Side-chain changes in a nanobody directed at a Spirochaetota transcriptional regulator

An isoleucine on a strand of the target, a transcriptional regulator from Spirochaetota, stood out in the starting complex because both framework and loop residues of the nanobody binder gathered around it.

Target sequence: MGVIIKDIKKNNNEIIRVEISEYQGKELINLRIWYQTIDNGEVVYKPTQKGVALSVDKFSELQEAITKIAEYLHDKKHGTTPHNV

Starting binder sequence: EVQLVESGGGLVQPGGSLRLSCAASGVSDSNGLGGWFRQAPGKGREFVATHPPLEDPVRTNYADSVKGRFTISRDNAGNSVYLQMNSLRAEDTAVYYCLFLELDSERPSRTLKYWGQGTQVTVSS

Structure prediction before any mutation:
Amino acid sequence: MGVIIKDIKKNNNEIIRVEISEYQGKELINLRIWYQTIDNGEVVYKPTQKGVALSVDKFSELQEAITKIAEYLHDKKHGTTPHNV
Amino acid sequence: EVQLVESGGGLVQPGGSLRLSCAASGVSDSNGLGGWFRQAPGKGREFVATHPPLEDPVRTNYADSVKGRFTISRDNAGNSVYLQMNSLRAEDTAVYYCLFLELDSERPSRTLKYWGQGTQVTVSS
């Protein structure tokens, strides 16, 4: 039982699903690999054992990390990283 | 544009075998889940088998009614899927449709479905 935030294509059969889920009364930020299959005639996604979950209390730390990743990528593109051939 | 061409259907005796082929063209560089459905007269479309991209071939899936008799395989060189049908029974008589799925890179939850026009399989004693 969760709220799907975003599905990110990993390859032609798998996605990384970002969702808010609940475990034992605690809300978690869940990043997990799901795969596409047919179940009872319908296309469905099923979860894999590959993923991580963080308490929503860790959101600010995660957001800071993502912001720093964005800064790194921006600096690399516009800063000192030459275009490699 | 995506085009799927099925072949290999025909008339066969009970206990016989047929091999269906589906060639896909116009799909993106690699394809997603491929598979087969069938539709008998007066019945709805029935799942038969699926084969994932070759990255995860262990996730091949079959309908219970065909397990042990049908084998799905893929040729990754040409985006083709195959259905080997052995020990055929009268209840296997149907139009068999090839299916390919394609995940949208920006909206993976929106799956594109591509269907062939179908090939008739008739199993008669």

All structures and binding effects here were computed rather than measured, and experiments might show otherwise. Numbering is sequential along each chain and follows no antibody scheme.

That isoleucine, target Ile38, was contacted by binder Leu33, Phe37, Phe47 and Thr50. Of the binder's recognition loops, CDR1 reached target Asn12, and CDR2 met target Asn13, Glu14 and Tyr35. CDR3 lay against target Asp7 to Lys9, Gln36, Val43 and Tyr45. Every change below was made in the binder, starting from the running best.

Trial 1. The change p.Pro53Lys replaced a CDR2 proline that packed against target Asn13. The prediction was that, should it be made, recognition of the target would continue essentially unaltered. The lysine found no lasting partner, and binder Asp29 took over from Ser30 in hydrogen bonding to target Asn12. The proline's contact appeared dispensable in this setting, and the starting design remained the running best.

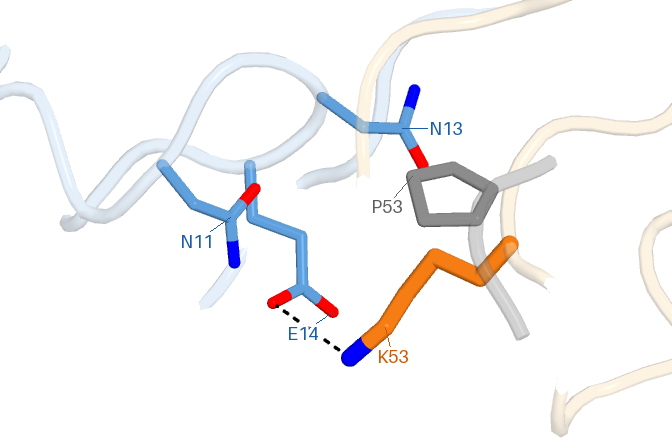
The p.Pro53Lys site near target Asn11, Asn13 and Glu14, with the old binder laid onto the new pose, the old side chain gray, the new one orange and target residues blue. Here and below, any dashes link polar atoms that lie close in one sampled model; the text counts only contacts that most of the models share.

Trial 2. In CDR1, p.Ser30Gly removed the side chain of a residue whose backbone hydrogen bonded to target Asn12. The variant was predicted to associate about as readily as the running best. Glycine kept the bond, presumably because it required only the main chain. The change was not retained.

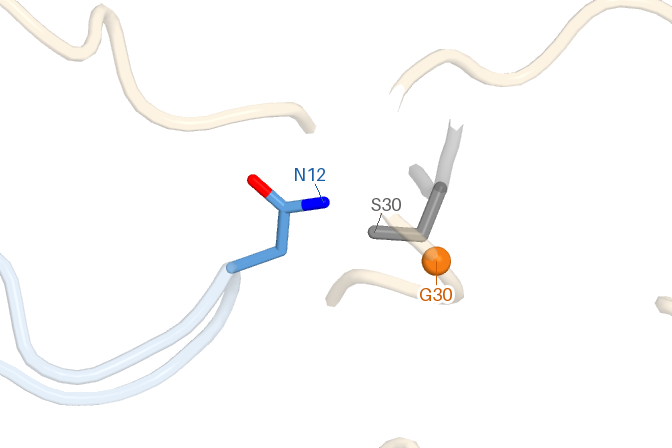
The p.Ser30Gly site with target Asn12.

Trial 3. The changes p.Pro57Gly and p.Leu103Pro were made together. Pro57 in CDR2 had no steady contact, whereas Leu103 in CDR3 packed against target Lys9 and Asn12 and made a backbone hydrogen bond to Lys9. In the model, this variant engaged the target more strongly than the running best did. Pro103 preserved those contacts and extended its packing to target Asn13, Ile15, Gln36 and Tyr45, while Gly57 stayed clear of the target. Binder Glu102 gained a salt bridge and Ser105 a hydrogen bond, both to target Lys9, although binder Leu33 left target Ile38. The compact, rigid ring may have settled CDR3 against the site, but the effects of the two changes were not separated. Both were carried forward.

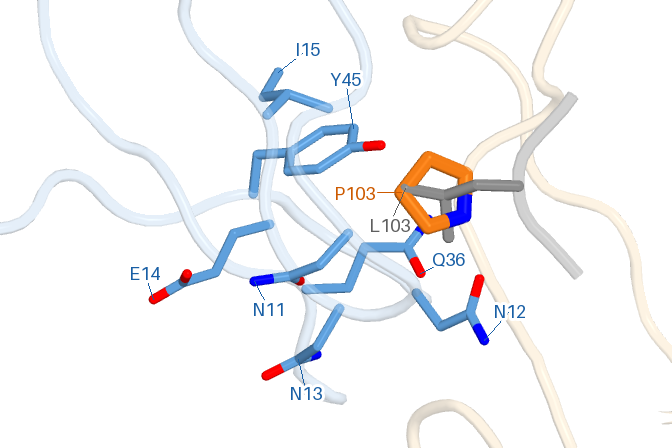
The p.Leu103Pro site among target Asn12, Asn13, Ile15, Gln36 and Tyr45.

Trial 4. The change p.Pro108Met altered a CDR3 residue that rested on target Asp7, Ile8 and Lys9 and hydrogen bonded through its backbone to target Tyr45. Following this change, the complex was predicted to be far less stable. No reliable binding arrangement emerged. A long, flexible methionine probably could not reproduce either the ring's close fit or its restraint on the loop, and the proline was kept.

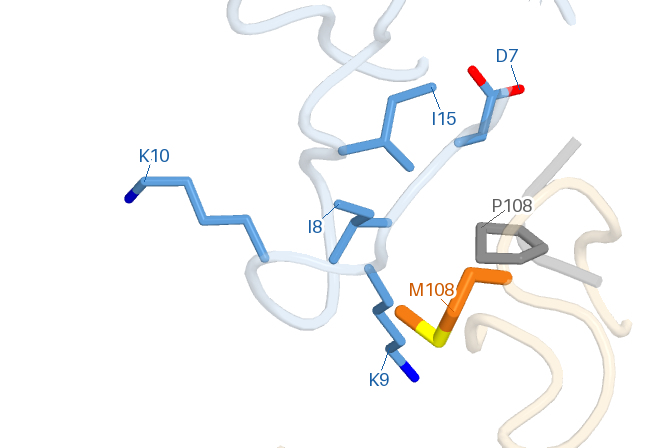
The p.Pro108Met variant laid onto the earlier design's pose, beside target Asp7, Ile8 and Lys9.

Trial 5. The neighboring CDR3 change p.Arg107Thr replaced an arginine with no persistent target contact. It seemed to leave predicted affinity about where it was. Threonine also lacked a partner, suggesting that neither length nor positive charge mattered much here. The running best stood.

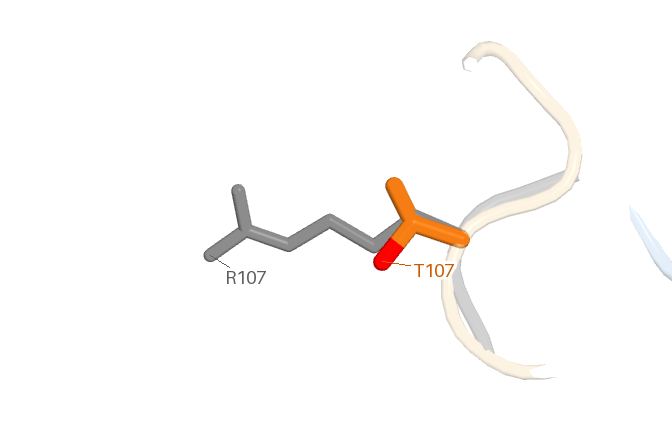
The p.Arg107Thr site, with no target residue close enough to be drawn.

Trial 6. The change p.Pro52Ser affected a CDR2 proline that only grazed target Asn13. With it, the binder's modelled hold on the target loosened greatly, and the variant could not be placed with confidence. So marginal a contact did not explain the loss; in this sequence, the proline may have supported the loop's shape. The change was set aside.

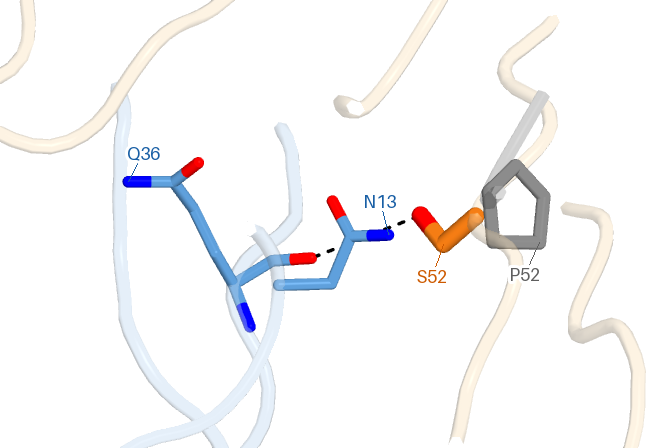
The p.Pro52Ser site with target Asn13 and Gln36.

Trial 7. This trial combined p.Asn31Ser in CDR1 with p.Leu101Ala and p.Thr111Ser in CDR3. Asn31 had brushed target Asn12, Leu101 had packed against target Gln36 and Val43, and Thr111 had hydrogen bonded to Gln36 while touching Val43. Should all three be made, the model indicated, recognition would improve. Ala101 still touched target Val43 and added a backbone hydrogen bond to Gln36, Ser111 kept its bond to Gln36, and Ser31 remained peripheral. Binder Leu33 gained packing against target Gln36 and Val43 and a backbone bond to Asn13. Binder Arg59 lost its salt bridge to target Glu14, and binder Asn61 its bond to the target Ile38 backbone. Smaller side chains may have allowed a closer approach, though no single change could be credited. All three entered the running best.

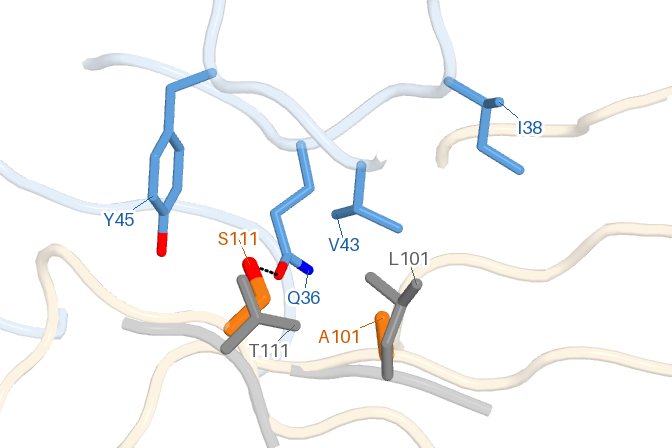
The p.Leu101Ala and p.Thr111Ser sites with target Gln36, Ile38, Val43 and Tyr45.

Trial 8. In CDR3, p.Leu99Tyr and p.Ser111Lys replaced a leucine lying against target Ile38 and the serine bonded to target Gln36. The variant was predicted to associate far less readily than the running best, and it yielded no dependable model of the complex. Either larger side chain might have crowded this stretch of the target. Neither was retained.

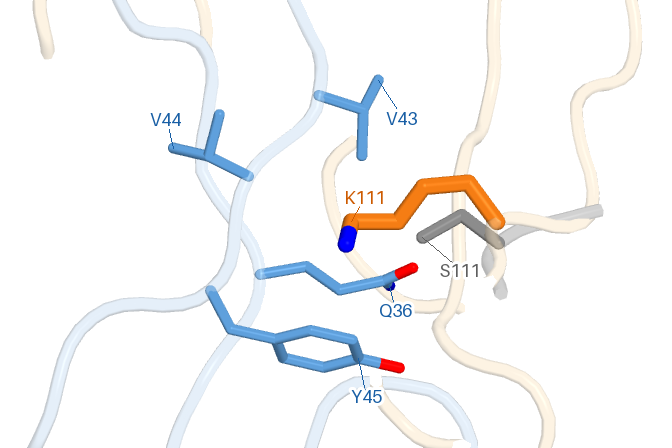
The variant carrying p.Ser111Lys laid onto the earlier design's pose, near target Gln36, Val43 and Tyr45.

Trial 9. The CDR2 change p.Glu55Ser removed a glutamate that formed a salt bridge with target Lys50. As modelled, the variant engaged the target about as strongly as the running best did. Serine made no steady contact, and binder Pro52 lost its packing on target Tyr35. The ion pair may have contributed little, as is common where water competes for the charges. The running best was unchanged.

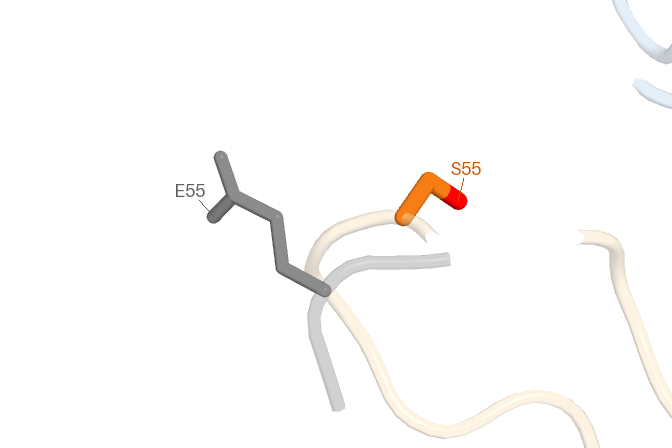
The p.Glu55Ser site, with the old binder laid onto the new pose and no target residue near enough to be drawn.

Trial 10. The changes p.Gly32Asp, p.Pro108Phe and p.Ser109His were introduced together. Gly32 in CDR1 had lightly touched target Asn12 and Asn13. In CDR3, Pro108 had rested on target Asp7 to Lys9 and bonded to Tyr45, and Ser109 had hydrogen bonded to target Asp7. Following these changes, the computed complex was far less stable, with no trustworthy orientation. Loss of Pro108 was a plausible cause, given trial 4, but added bulk at either other position could have contributed. All were discarded.

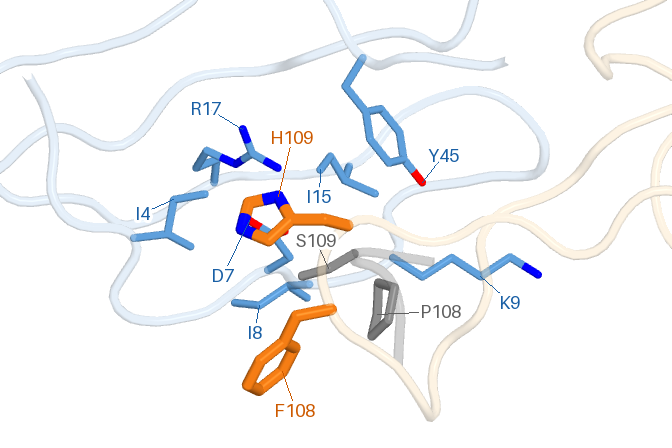
The variant carrying p.Pro108Phe and p.Ser109His laid onto the earlier design's pose, near target Asp7, Ile8, Lys9 and Tyr45.

Trial 11. The change p.Ser31Leu was paired with the reversion p.Pro103Leu. Ser31 had skimmed target Asn12 and Asn13, while Pro103 had bonded to target Lys9 through its backbone and packed against Lys9, Asn12, Asn13, Ile15 and Gln36. The pair appeared to leave predicted affinity much lower, and no convincing complex formed. The result fitted a preference for proline at position 103, although a hydrophobic leucine beside the target's asparagines might also have been costly. Neither change was kept.

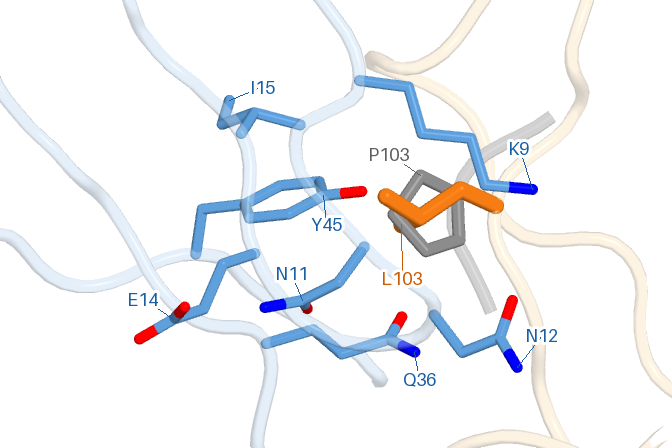
The p.Pro103Leu site with target Lys9, Asn12, Ile15, Gln36 and Tyr45.

Trial 12. The change p.Ser109Gly removed the CDR3 side chain that hydrogen bonded to target Asp7. With it, the predicted hold on the target loosened. Glycine made only glancing contact with target Asp7, Ile15, Arg17 and Tyr45. In CDR2, binder Pro52 lost contact with target Thr37, and binder Leu54 and Arg59 lost their interactions with target Tyr35. The hydroxyl probably helped anchor CDR3 to the carboxylate, and glycine may also have made the loop more mobile. Serine was retained.

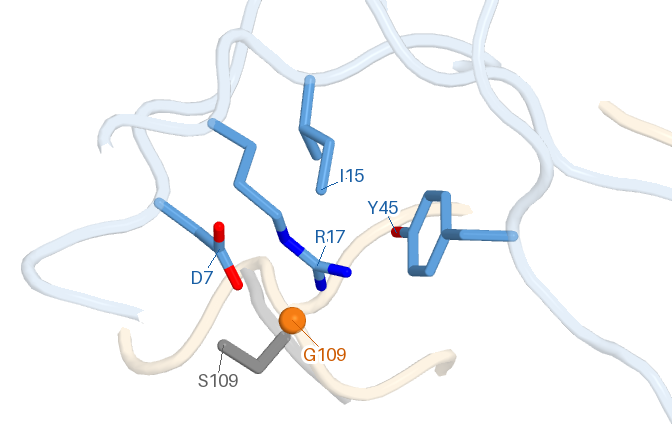
The p.Ser109Gly site with target Asp7, Ile15, Arg17 and Tyr45.

Trial 13. The change p.Pro52Ser was tried on the current running best, in which this CDR2 proline packed against target Tyr35 and Thr37. Should it be made here, recognition was predicted to improve. Ser52 hydrogen bonded to target Asn13 and to the backbone of target Gln36. Binder Asp56 came to lie against target Lys50, while the salt bridge from binder Glu102 to target Lys9 disappeared. The same change had fared very poorly in trial 6, so the intervening changes of trial 7 had probably brought position 52 within reach of polar partners that a serine could use. It was carried forward.

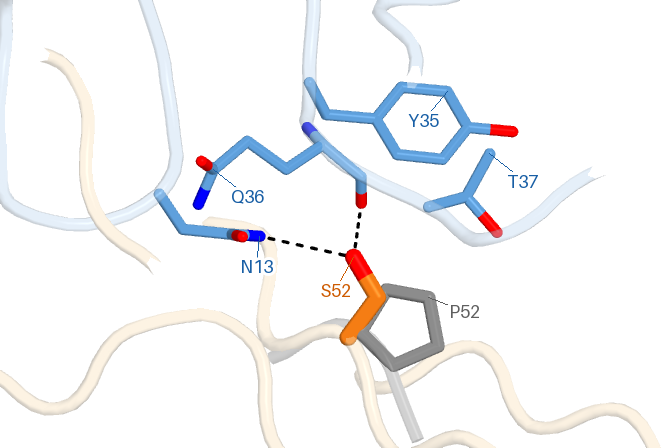
The p.Pro52Ser site with target Asn13, Tyr35, Gln36 and Thr37.

Trial 14. In CDR3, p.Ala101Leu and p.Ser109Phe replaced the alanine contacting target Gln36 and Val43 and the serine bonded to target Asp7. The variant was expected to associate far less readily than the running best. Leu101 packed against target Gln36, Ile38 and Val43 but lacked the backbone bond to Gln36. Phe109 spread over target Asp7 to Lys9 and Ile15 and made a backbone bond to Tyr45, but none to Asp7. CDR1 gained contacts with target Asn12 and Asn13, yet binder Leu33 lost target Gln36 and Val43, and binder Phe37 lost target Gly41. The added bulk seemed to displace useful interactions, with neither change's share resolved. Both were dropped.

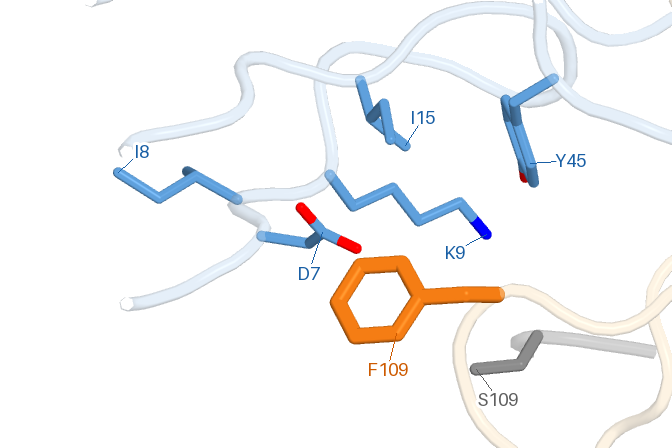
The p.Ser109Phe site with target Asp7, Ile8, Lys9, Ile15 and Tyr45, with the old binder laid onto the new pose.

Trial 15. This trial joined p.Ser31Thr, p.Glu55Ser and p.Pro103Leu. Ser31 lay at the edge of target Asn12 and Asn13, Glu55 now paired with target Lys10 close to the like charge of Glu14, and Pro103 held its broad contact from target Lys9 to Tyr45. In the prediction, the variant engaged the target far less strongly than the running best did. Thr31 stayed marginal, and Ser55 hydrogen bonded to target Lys10 and Glu14. Leu103 kept the bond to target Lys9 and reached Glu14, but lost Asn13 and Ile15. Binder Leu33 and Pro53 also lost their interactions with target Asn13, as did binder Arg59 its bond to target Tyr35. Leucine at 103, shared with trial 11, was the likeliest cause, though it was not tested alone. Nothing was retained.

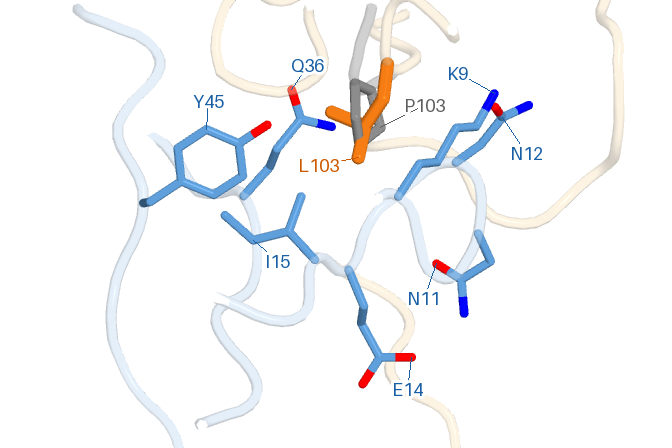
The p.Pro103Leu site with target Lys9, Asn12, Glu14, Ile15, Gln36 and Tyr45.

Trial 16. The change p.Glu55Ser was combined with p.Arg107Thr, replacing the glutamate near target Lys10 and Glu14 and the unengaged CDR3 arginine. Following both, the modelled complex was about equally stable. Ser55 again bonded to target Lys10 and Glu14, and Thr107 remained free. New hydrogen bonds and relief of repulsion may have offset the lost salt bridge, which also made Ser55 an unlikely cause of the decline in trial 15. The running best stood.

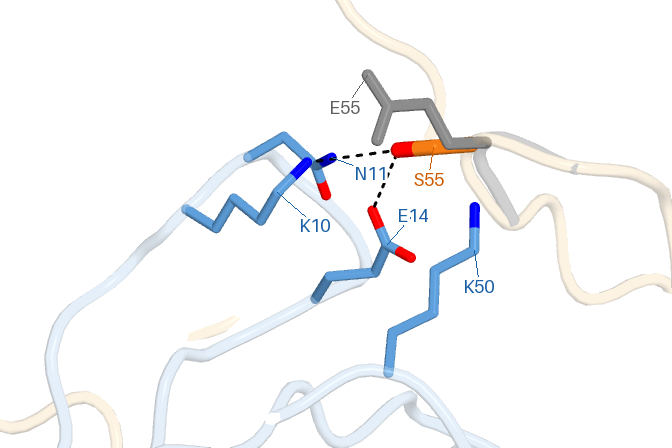
The p.Glu55Ser site with target Lys10, Asn11, Glu14 and Lys50.

Trial 17. The change p.Ser111Lys, now made alone, replaced the CDR3 serine bonded to target Gln36. It appeared to leave computed affinity much lower. Lysine still bonded to target Gln36 and also reached Asn13 and the Asn12 backbone, but the binder shifted. Binder Ser31 and Thr50 gained hydrogen bonds, whereas Phe47 left target Ile38, and binder Leu33 and Ser52 lost their bonds to target Asn13. The long side chain apparently fitted only at the expense of the wider interface, which could also have accounted for trial 8. It was not kept.

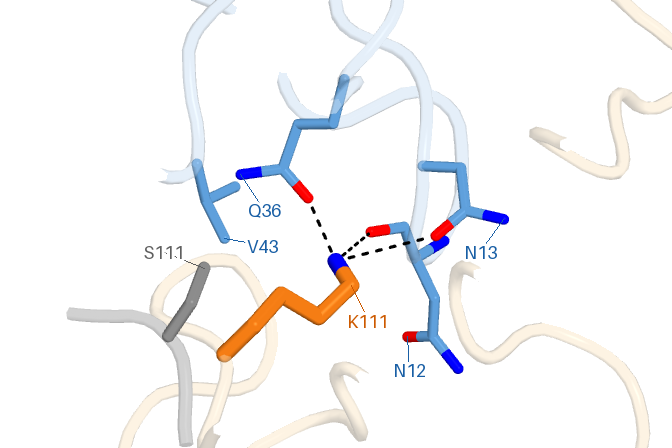
The p.Ser111Lys site with target Asn12, Asn13, Gln36 and Val43, with the old binder laid onto the new pose.

Trial 18. The change p.Ser109Thr added a methyl group to the CDR3 residue bonded to target Asp7. With it, the predicted hold was essentially unchanged. Threonine kept the bond, and binder Glu102 regained its salt bridge to target Lys9. Together with trial 12, this suggested that a small hydroxyl-bearing residue was what mattered. The running best was not replaced.

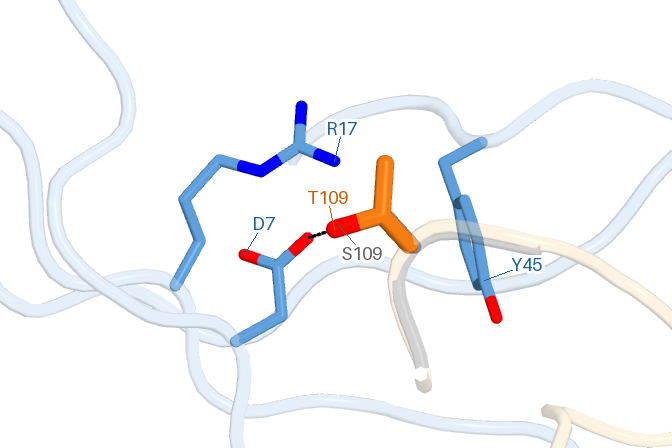
The p.Ser109Thr site with target Asp7, Arg17 and Tyr45.

Trial 19. The changes p.Ser31Asp and p.Ser111Thr replaced the serine skirting target Asn12 and Asn13 and the serine bonded to target Gln36. Should both be made, recognition was expected to continue much as before. Asp31 hydrogen bonded to target Asn12, while Thr111 exchanged the bond to target Gln36 for packing against Val43 and Tyr45. Binder Glu102 again paired with target Lys9, and binder Pro103 lost contact with target Gln36. Gains and losses may have balanced, and neither change was adopted.

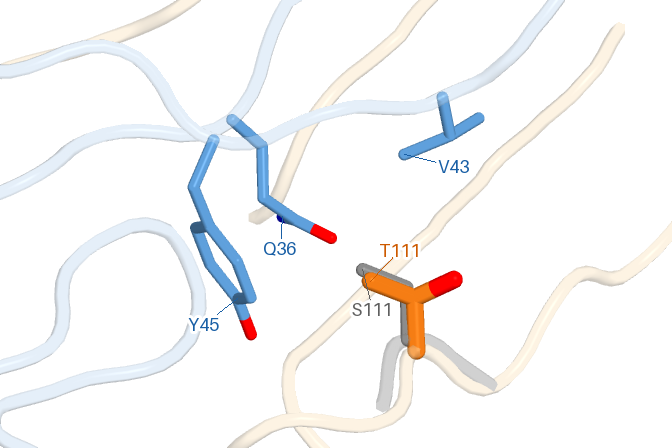
The p.Ser111Thr site with target Gln36, Val43 and Tyr45.

The best design overall was that of trial 13, carrying p.Asn31Ser, p.Pro52Ser, p.Pro57Gly, p.Leu101Ala, p.Leu103Pro and p.Thr111Ser. Its predicted binding was far better than that of the starting design, although the modelled interface was only moderately certain.

Final binder sequence: EVQLVESGGGLVQPGGSLRLSCAASGVSDSSGLGGWFRQAPGKGREFVATHSPLEDGVRTNYADSVKGRFTISRDNAGNSVYLQMNSLRAEDTAVYYCLFAEPDSERPSRSLKYWGQGTQVTVSS

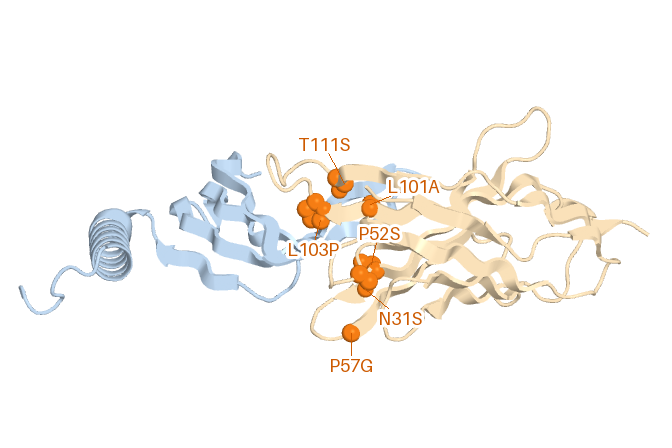
The whole final complex, with the target pale blue, the binder pale orange and side chains differing from the start shown as orange spheres.

The predictions favored a binder that surrounded target Ile38 with Leu33, Phe37, Phe47, Thr50 and Leu99 and met the neighboring surface with compact residues. In CDR3, they favored proline at 108 against target Asp7 to Lys9, serine or threonine at 109 for target Asp7, and serine or threonine at 111 near target Gln36. Proline at 103 and alanine at 101 also featured in the better designs, though their support came only from combined changes. Serine at binder position 52, linking target Asn13 and Gln36, was favored only once positions 31, 101 and 111 had been made smaller. Binder positions 30, 53, 55 and 107 tolerated the replacements tried. The predictions argued against methionine at 108, glycine at 109, lysine at 111 and combinations that enlarged the CDR3 side chains facing the target, even where the larger residue made new contacts of its own.